# Fitting a minibinder to a DinB-like protein

A binder for this site has to cover aromatic and aliphatic side chains while accommodating the charged groups around them. Burying the nonpolar surface is favorable, but a charge that loses its water needs a new partner. The target is a DinB-like domain-containing protein from an unclassified Roseivirga, and the binder has 70 residues. Every complex here is a computed model, and every effect on binding is judged from such models rather than measured.

Target sequence: MKKLNKIFLVLCLIAIGSLNTKAQGIKQSDLAGAWQNMTNMFLTTTKAMPAEHFTFQPTKEVASFGGLVGHTIGANYLFGPTVNAPKVDRPSFDDSNKKDVVAAMEASFKYINDAIANLSDSDLSQEVDWFGSKMPRLKAILSLTDHIEREYGKVITYARLKGVTPAGGRGW

Starting binder: DLSAKELVNIVANIYLFFPDDFDEEYYDLAKKALKKVKKSSSKEISKEEKKSYISMLKDIIKDVKKFLKK

The predicted pose of the binder on its target:
């Protein structure tokens, strides 16, 4: 087979593969389920953390447990409009107080969950503004999910340092 | 020299993905972005975008200032 014919055949196979993207597409319900699963684990572990440990810092140079979780809550409100949430002022709360943090976390997780639930599958391909950069709404939703998963990795470590078994983990 | 939109995007992505990097340099970067957005023309940044970026940058500046006070 001539070199040119091989290159053309490979490009055709790549093009044929991309014509099937709709059949492999991610649905709104897939994103909603992923958000709900991660936020349920996050909330469960946060509730399991004793109240006195919301001021715990592994070192003086890093956030307290409450500060770590409080940042996660704040980010949901800042980025919520990129995934179809209404623009609202961020609530104020005492991130050293477990009751305040848990209530704020429940509200922020519902705020994003409701935004995702109100989307159609076709809304996922709409272009949105990611603070000066255009991207598909699907990518914006995945970026928020990626953020909460990254923060949960830290939450796991904080919890284990205090003898708390995190949701989705094994006891050691 | 970075455009207003480029600065806003950098500040937003650091906030979301690198919150352990809240330091004096990031604080100054967020303030620089805010100033540049406020001075931008409607041709560069729409009225709705400008309102959104200013609101986000003010919240980020507040969070970073709180972190630096620890």
């Amino acid at each position: 087979m001539k070199k040119l014919n091989k290159i053309f055949l490979v490009l055709c196979l790549i093009a044929i593969g991309s014509l099937n993207t709709k059949a492999q597409g991610i649905k709104q319900s897939d994103l909603a389920g992923a958000w709900q699963n991660m936020t349920n684990m996050f909330l469960t572990t946060t509730k399991a953390m004793p109240a006195e440990h919301f001021t715990f810092q592994p070192t003086k140079e890093v956030a307290s447990f409450g500060g770590l979780v409080g940042h996660t809550i704040g980010a949901n409100y800042l980025f919520g409009p990129t995934v179809n949430a209404p623009k609202v002022d961020r609530p104020s709360f005492d991130d050293s107080n477990k009751k305040d943090v848990v209530a704020a976390m429940e509200a922020s997780f519902k705020y994003i969950n409701d935004a995702i639930a109100n989307l159609s599958d076709s809304d996922l391909s709409q272009e949105v503004d990611w603070f000066g950069s255009k991207m598909p709404r699907l990518k914006a939703i995945l970026s928020l999910t990626d953020h909460i998963e990254r923060e949960y990795g830290k939450v796991i470590t904080y919890a284990r340092l205090k003898g708390v078994t995190p949701a989705g983990g094994r006891g050691w | 020299d970075l455009s207003a939109k480029e600065l806003v995007n950098i500040v937003a992505n650091i906030y979301l993905f690198f919150p352990d990097d809240f330091d004096e340099e990031y604080y100054d970067l967020a303030k620089k972005a805010l100033k540049k957005v406020k001075k931008s023309s409607s041709k560069e940044i729409s009225k709705e975008e400008k309102k959104s970026y200013i609101s986000m940058l003010k919240d980020i500046i507040k969070d970073v200032k709180k972190f630096l006070k620890k």

Edits always refer to the binder. Residues numbered above 70 belong to the target, and lower-numbered target residues are identified as such. Each design is built from, and compared with, the best so far, called the reference.

## 1. L16I, E49D, Y53H

The edits L16I, E49D and Y53H are predicted to weaken binding greatly. In helix 1, I16 keeps leucine's contacts with F79, W130 and H147. In helix 3, the shorter D49 loses a salt bridge to K134 yet remains near the like-charged D129. H53 still touches F131 but lacks tyrosine's hydrogen bonds to D129 and the G132 backbone. These polar losses may explain the result.

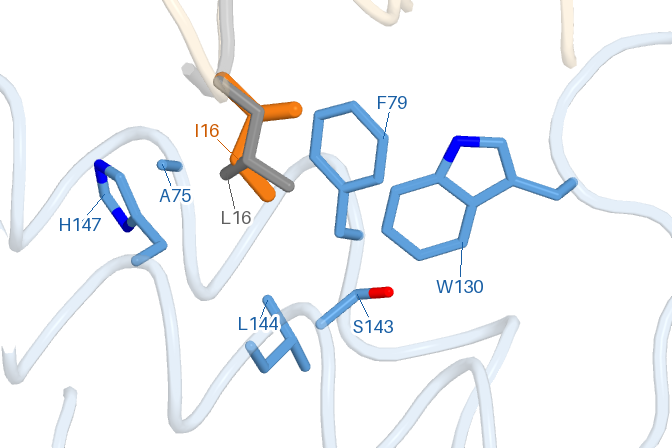
L16I beside target F79, W130 and H147, with the old side chain gray, the new one orange and target residues blue. Here and below, any dashes link polar atoms that lie close in one sampled model; some don't hold up in repeat predictions, and the text doesn't count them.

## 2. K5Q, D20N, E49L

Combining K5Q, D20N and E49L sharply weakens predicted binding. In the reference, K5 of helix 1 rests on G132, the loop residue D20 pairs with K154, and E49 pairs with K134. Neutral replacements cannot form those salt bridges, but the variant has no reliable modelled placement, so the cause is uncertain.

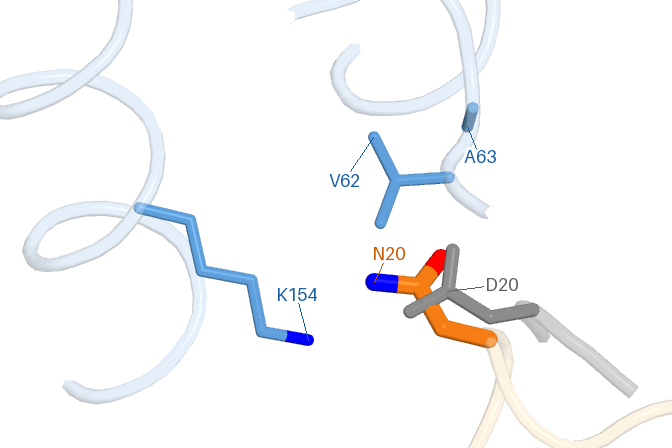
D20N with target V62, A63 and K154.

## 3. K5Y, N13F, K70R

With K5Y, N13F and K70R, binding is expected to be much weaker. Phenylalanine cannot reproduce the hydrogen bond from N13 in helix 1 to W130, and tyrosine brings a rigid ring to the G132 contact. The terminal K70 hydrogen-bonds to the backbone of target K60 and E61. The new complex is too uncertain to show which replacement matters.

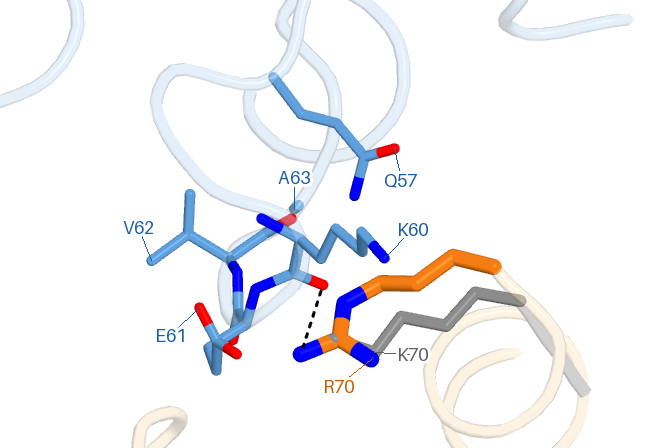
K70R near target K60, E61 and V62.

## 4. F17R, E49Q, K70R

Together, F17R, E49Q and K70R are predicted to strengthen binding. Q49 gives up the K134 salt bridge but hydrogen-bonds to D129, plausibly turning repulsion into attraction. R70 preserves lysine's backbone hydrogen bonds.

In helix 1, R17 loses phenylalanine's contacts with S143, D146, H147 and R150, and sits near the positive charge of R150, which hardly explains a gain. Nearby, A12 and N13 settle against W130, although N13 loses its hydrogen bond, and Y15 reaches F79. This design becomes the reference, with all three edits retained.

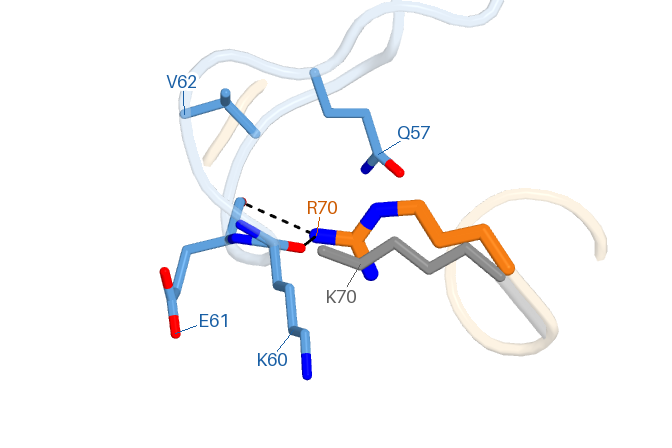
K70R alongside target K60 and E61.

## 5. K5R, D20N, Y53I, I60K

The set K5R, D20N, Y53I and I60K is predicted to weaken binding severely. K5R conserves charge, but D20N removes the partner of K154, Y53I removes the ring and hydroxyl beside F131 and D129, and I60K puts a charge where helix 3 meets the nonpolar L78. These are only possible causes, because the variant's placement is unreliable.

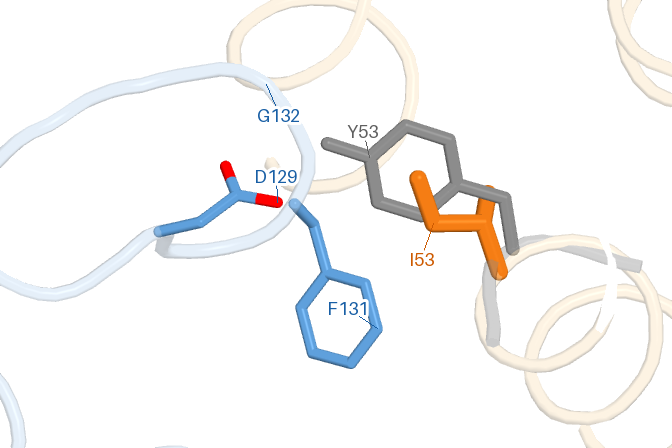
Y53I, laid onto the earlier design's pose, with target D129, F131 and G132.

## 6. I14R, F18G, S52D, D59W

Introducing I14R, F18G, S52D and D59W strengthens predicted binding. In helix 3, W59 keeps aspartate's contacts with L78 and R90 and extends to G74 and Y77. A broad indole suits the space over a glycine, which has no side chain. D52 replaces serine's glancing contact with F131 by a salt bridge to K87.

Position 14 makes no persistent contact before or after. In the loop, G18 brushes H71, E151 and K154, where phenylalanine had no steady partner, and may let the chain settle: the R17 backbone now hydrogen-bonds to K154, and P19 reaches target A63. N13 regains its hydrogen bond to W130, while the nonpolar contacts gained in design 4 disappear. No edit can take sole credit, and all four enter the new reference.

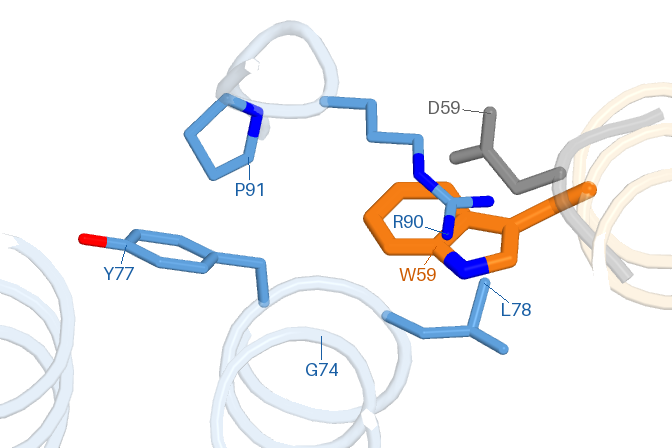
D59W among target G74, Y77, L78 and R90.

## 7. V8F, R17K, F67W

V8F, R17K and F67W lower the predicted binding strength. Each keeps its partners: F8 in helix 1 meets F131, the K17 backbone bonds to K154, and W67 in helix 3 meets target V62 and A63. Elsewhere, the Q49–D129 hydrogen bond and the Y53–F131 contact are lost. The larger side chains may shift the fit without finding new partners.

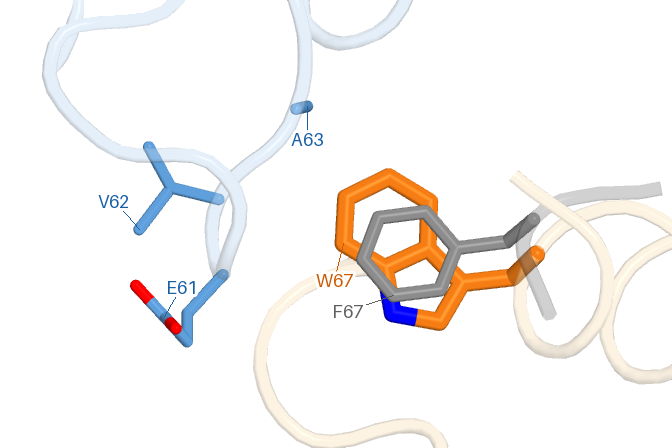
F67W next to target E61, V62 and A63.

## 8. P19Y, W59M, I60F, D63P

A large drop in predicted binding follows P19Y, W59M, I60F and D63P. Y19 keeps H71 but loses proline's contacts with target A63 and L68. M59 no longer reaches Y77, and F60 leaves L78. P63 forfeits the salt bridge to R90 and, lacking a backbone NH, may also distort helix 3.

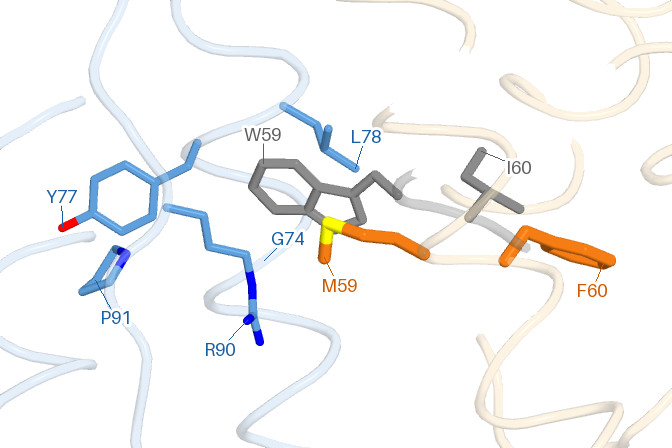
W59M and I60F near target Y77, L78 and R90.

## 9. K5L, Y15H, Y53I

The design carrying K5L, Y15H and Y53I is expected to bind far more weakly. L5 still rests on G132. H15 touches H71 but loses the backbone hydrogen bond to it, along with tyrosine's reach to A75 and L78. I53 has no lasting partner. Smaller side chains apparently leave both tyrosine sites underfilled.

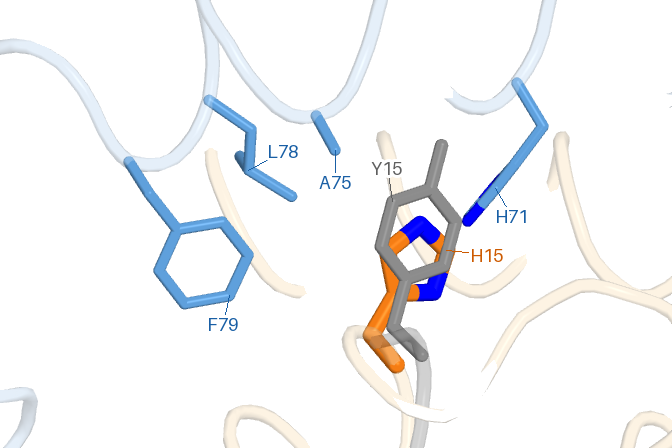
Y15H with target H71, A75 and L78.

## 10. R17Y, Y53L, W59D, R70K

R17Y, Y53L, W59D and R70K are predicted to weaken binding substantially. Y17 trades the backbone bond to K154 for a hydrogen bond to S143, and K70 loses contact with target E61. L53 only grazes F131. D59 forms a salt bridge with R90 but uncovers G74 and Y77. The new polar contacts seem insufficient to repay these losses.

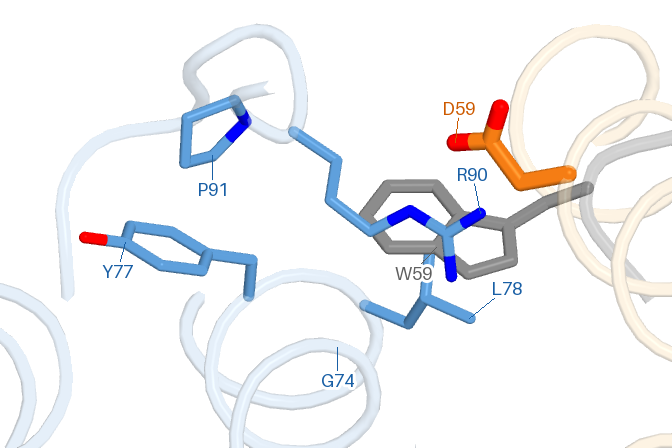
W59D facing target G74, Y77, L78 and R90.

## 11. G18L, Y53F, W59N

Predicted binding weakens with G18L, Y53F and W59N. F53 stays against F131 but, without a hydroxyl, loses the hydrogen bonds to D129 and G132. N59 hydrogen-bonds to R90 yet cannot reach G74 and Y77. L18 finds no steady partner, and the R17 and P19 contacts gained in design 6 vanish, consistent with glycine helping to shape this loop.

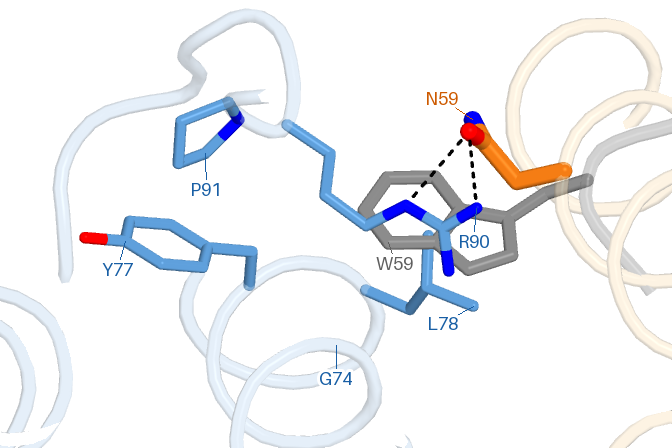
W59N beside target Y77, L78 and R90.

## 12. N13Y, G18Q, W59D

The edits N13Y, G18Q and W59D also weaken modelled binding. Y13 leans on W130 in place of asparagine's hydrogen bond, and D59 again exchanges broad coverage for a salt bridge. Q18 makes no stable contact, and R17 and P19 lose the same partners as with L18. Similar effects from polar and nonpolar replacements suggest that size or backbone geometry matters here.

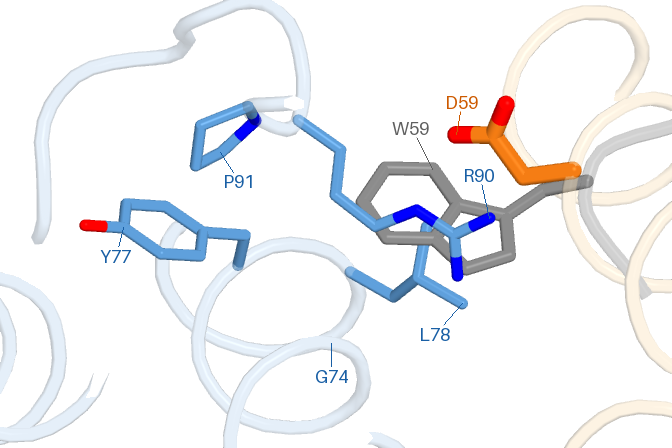
W59D near target L78 and R90.

## 13. L16A, D20A, Q49M

L16A, D20A and Q49M bring a steep fall in predicted affinity. A16 retains F79 and makes backbone hydrogen bonds, but no longer nestles against W130 and H147. A20 loses the K154 salt bridge and its hold on target V62 and A63. M49 merely skims D129, without glutamine's hydrogen bond. All three losses may contribute.

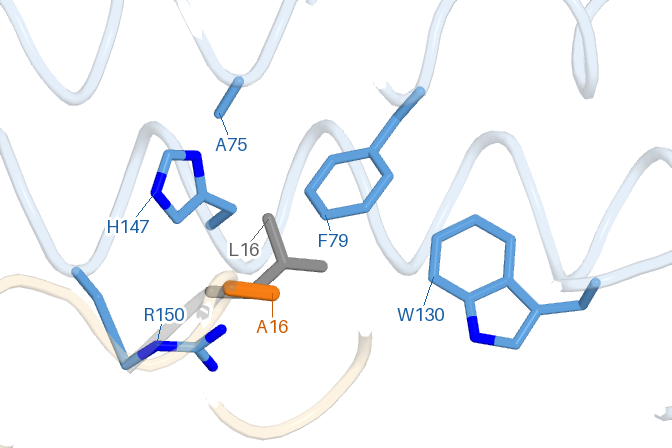
L16A among target F79, W130 and H147.

## 14. Y15F, P19T, D20L, Q49R

Binding is predicted to weaken under Y15F, P19T, D20L and Q49R. F15 preserves tyrosine's contacts, and R49 forms a salt bridge with D129, so the loop is the likelier cause. There, T19 loses target A63 and L68, while L20 touches target V62 and K154 without aspartate's polar bonds.

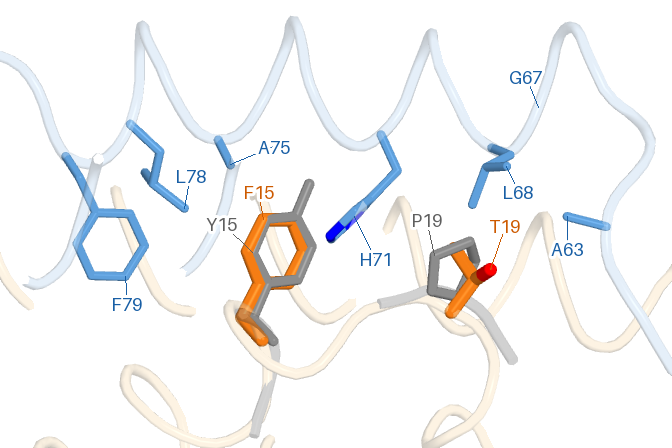
Y15F and P19T with target A63, L68, H71 and L78.

## 15. Y15I, G18D, F22K, Y53T

With Y15I, G18D, F22K and Y53T, expected binding is far weaker. Both tyrosines give way to smaller, branched residues, D18 introduces a charge near E151 and K154, and K22 replaces a loop residue that only brushed H71. No dependable complex emerges to separate these effects.

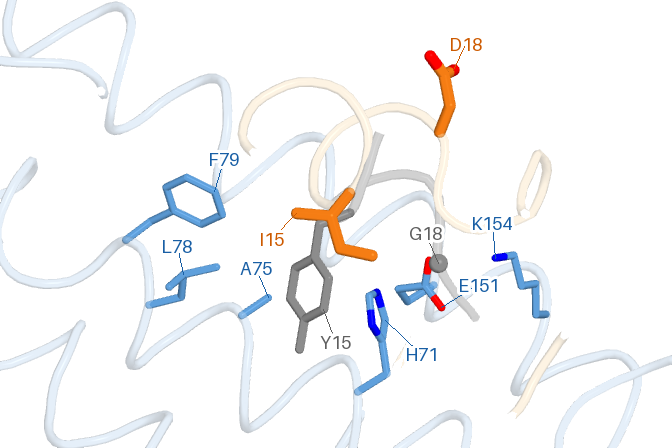
Y15I and G18D near target H71, E151 and K154.

## 16. N9S, A12D, Y53Q, M56V

N9S, A12D, Y53Q and M56V are predicted to cause a major loss of binding strength. In helix 1, S9 loses asparagine's hydrogen bonds to the W130 and F131 backbone. D12 leaves F79 and places a charge against F131, probably at a desolvation cost. In helix 3, Q53 only skims G132, and V56 keeps L78 but falls short of F131.

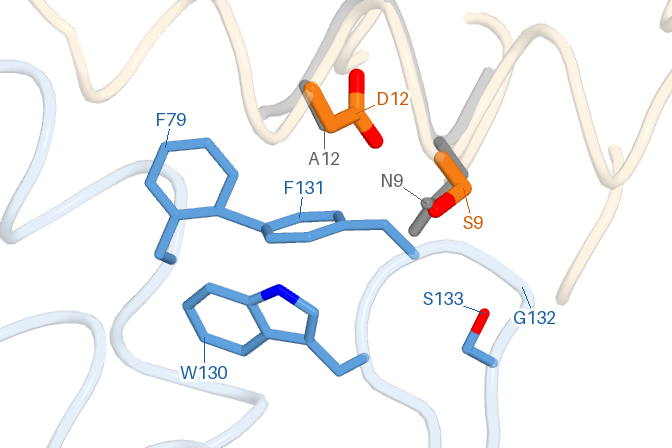
N9S and A12D beside target F79, W130 and F131.

## 17. D52S, Y53L, W59D

The combination D52S, Y53L and W59D weakens predicted binding. S52 loses the K87 salt bridge, L53 scarcely meets F131, and D59 pairs with R90 while leaving G74 and Y77. M56 and I60 also lose L78, suggesting a looser fit along helix 3.

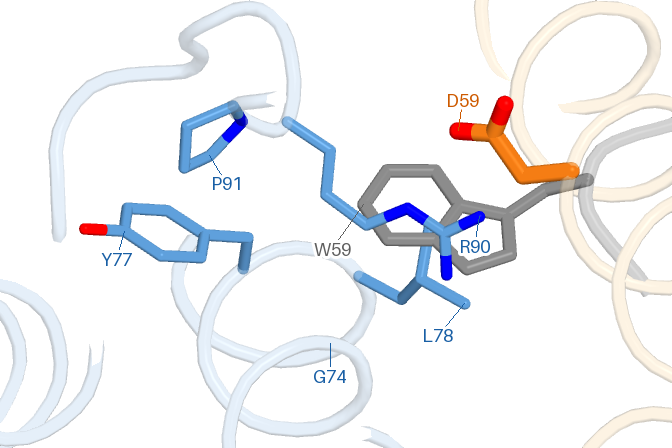
W59D with target G74, Y77, L78 and R90.

## What the predictions favor

Design 6 is the best overall and is predicted to bind far more strongly than the start, with a confidently modelled interface. It carries I14R, F17R, F18G, E49Q, S52D, D59W and K70R.

Final binder: DLSAKELVNIVANRYLRGPDDFDEEYYDLAKKALKKVKKSSSKEISKEQKKDYISMLKWIIKDVKKFLKR

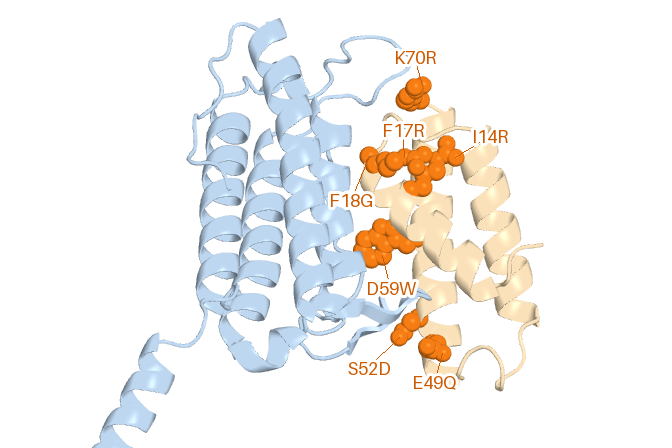
The final complex, with the target pale blue, the binder pale orange and side chains that differ from the start as orange spheres.

Because edits always come in groups, preferences at single positions are inferences.

The predictions favor a closely fitted nonpolar center. Binder A12 and L16 meet F79 and its aromatic neighbors, V8 and M56 flank F131, and I60 meets L78. Large aromatics suit three positions: 15 over H71, A75 and L78; 59 over G74 and Y77; and 53, where tyrosine combines a ring for F131 with a hydroxyl for D129 and G132.

Around this center, the models favor matched polar groups: N9 for the W130–F131 backbone, N13 for W130, and a hydrogen-bond donor at 49 for D129. Acids at 20, 52 and 63 complement K154, K87 and R90, respectively. G18 and P19 appear to keep the loop close to the target.

The predictions argue against shrinking the central side chains, putting charges at 12 or 60, removing the acid at 20, enlarging G18, or placing proline within helix 3.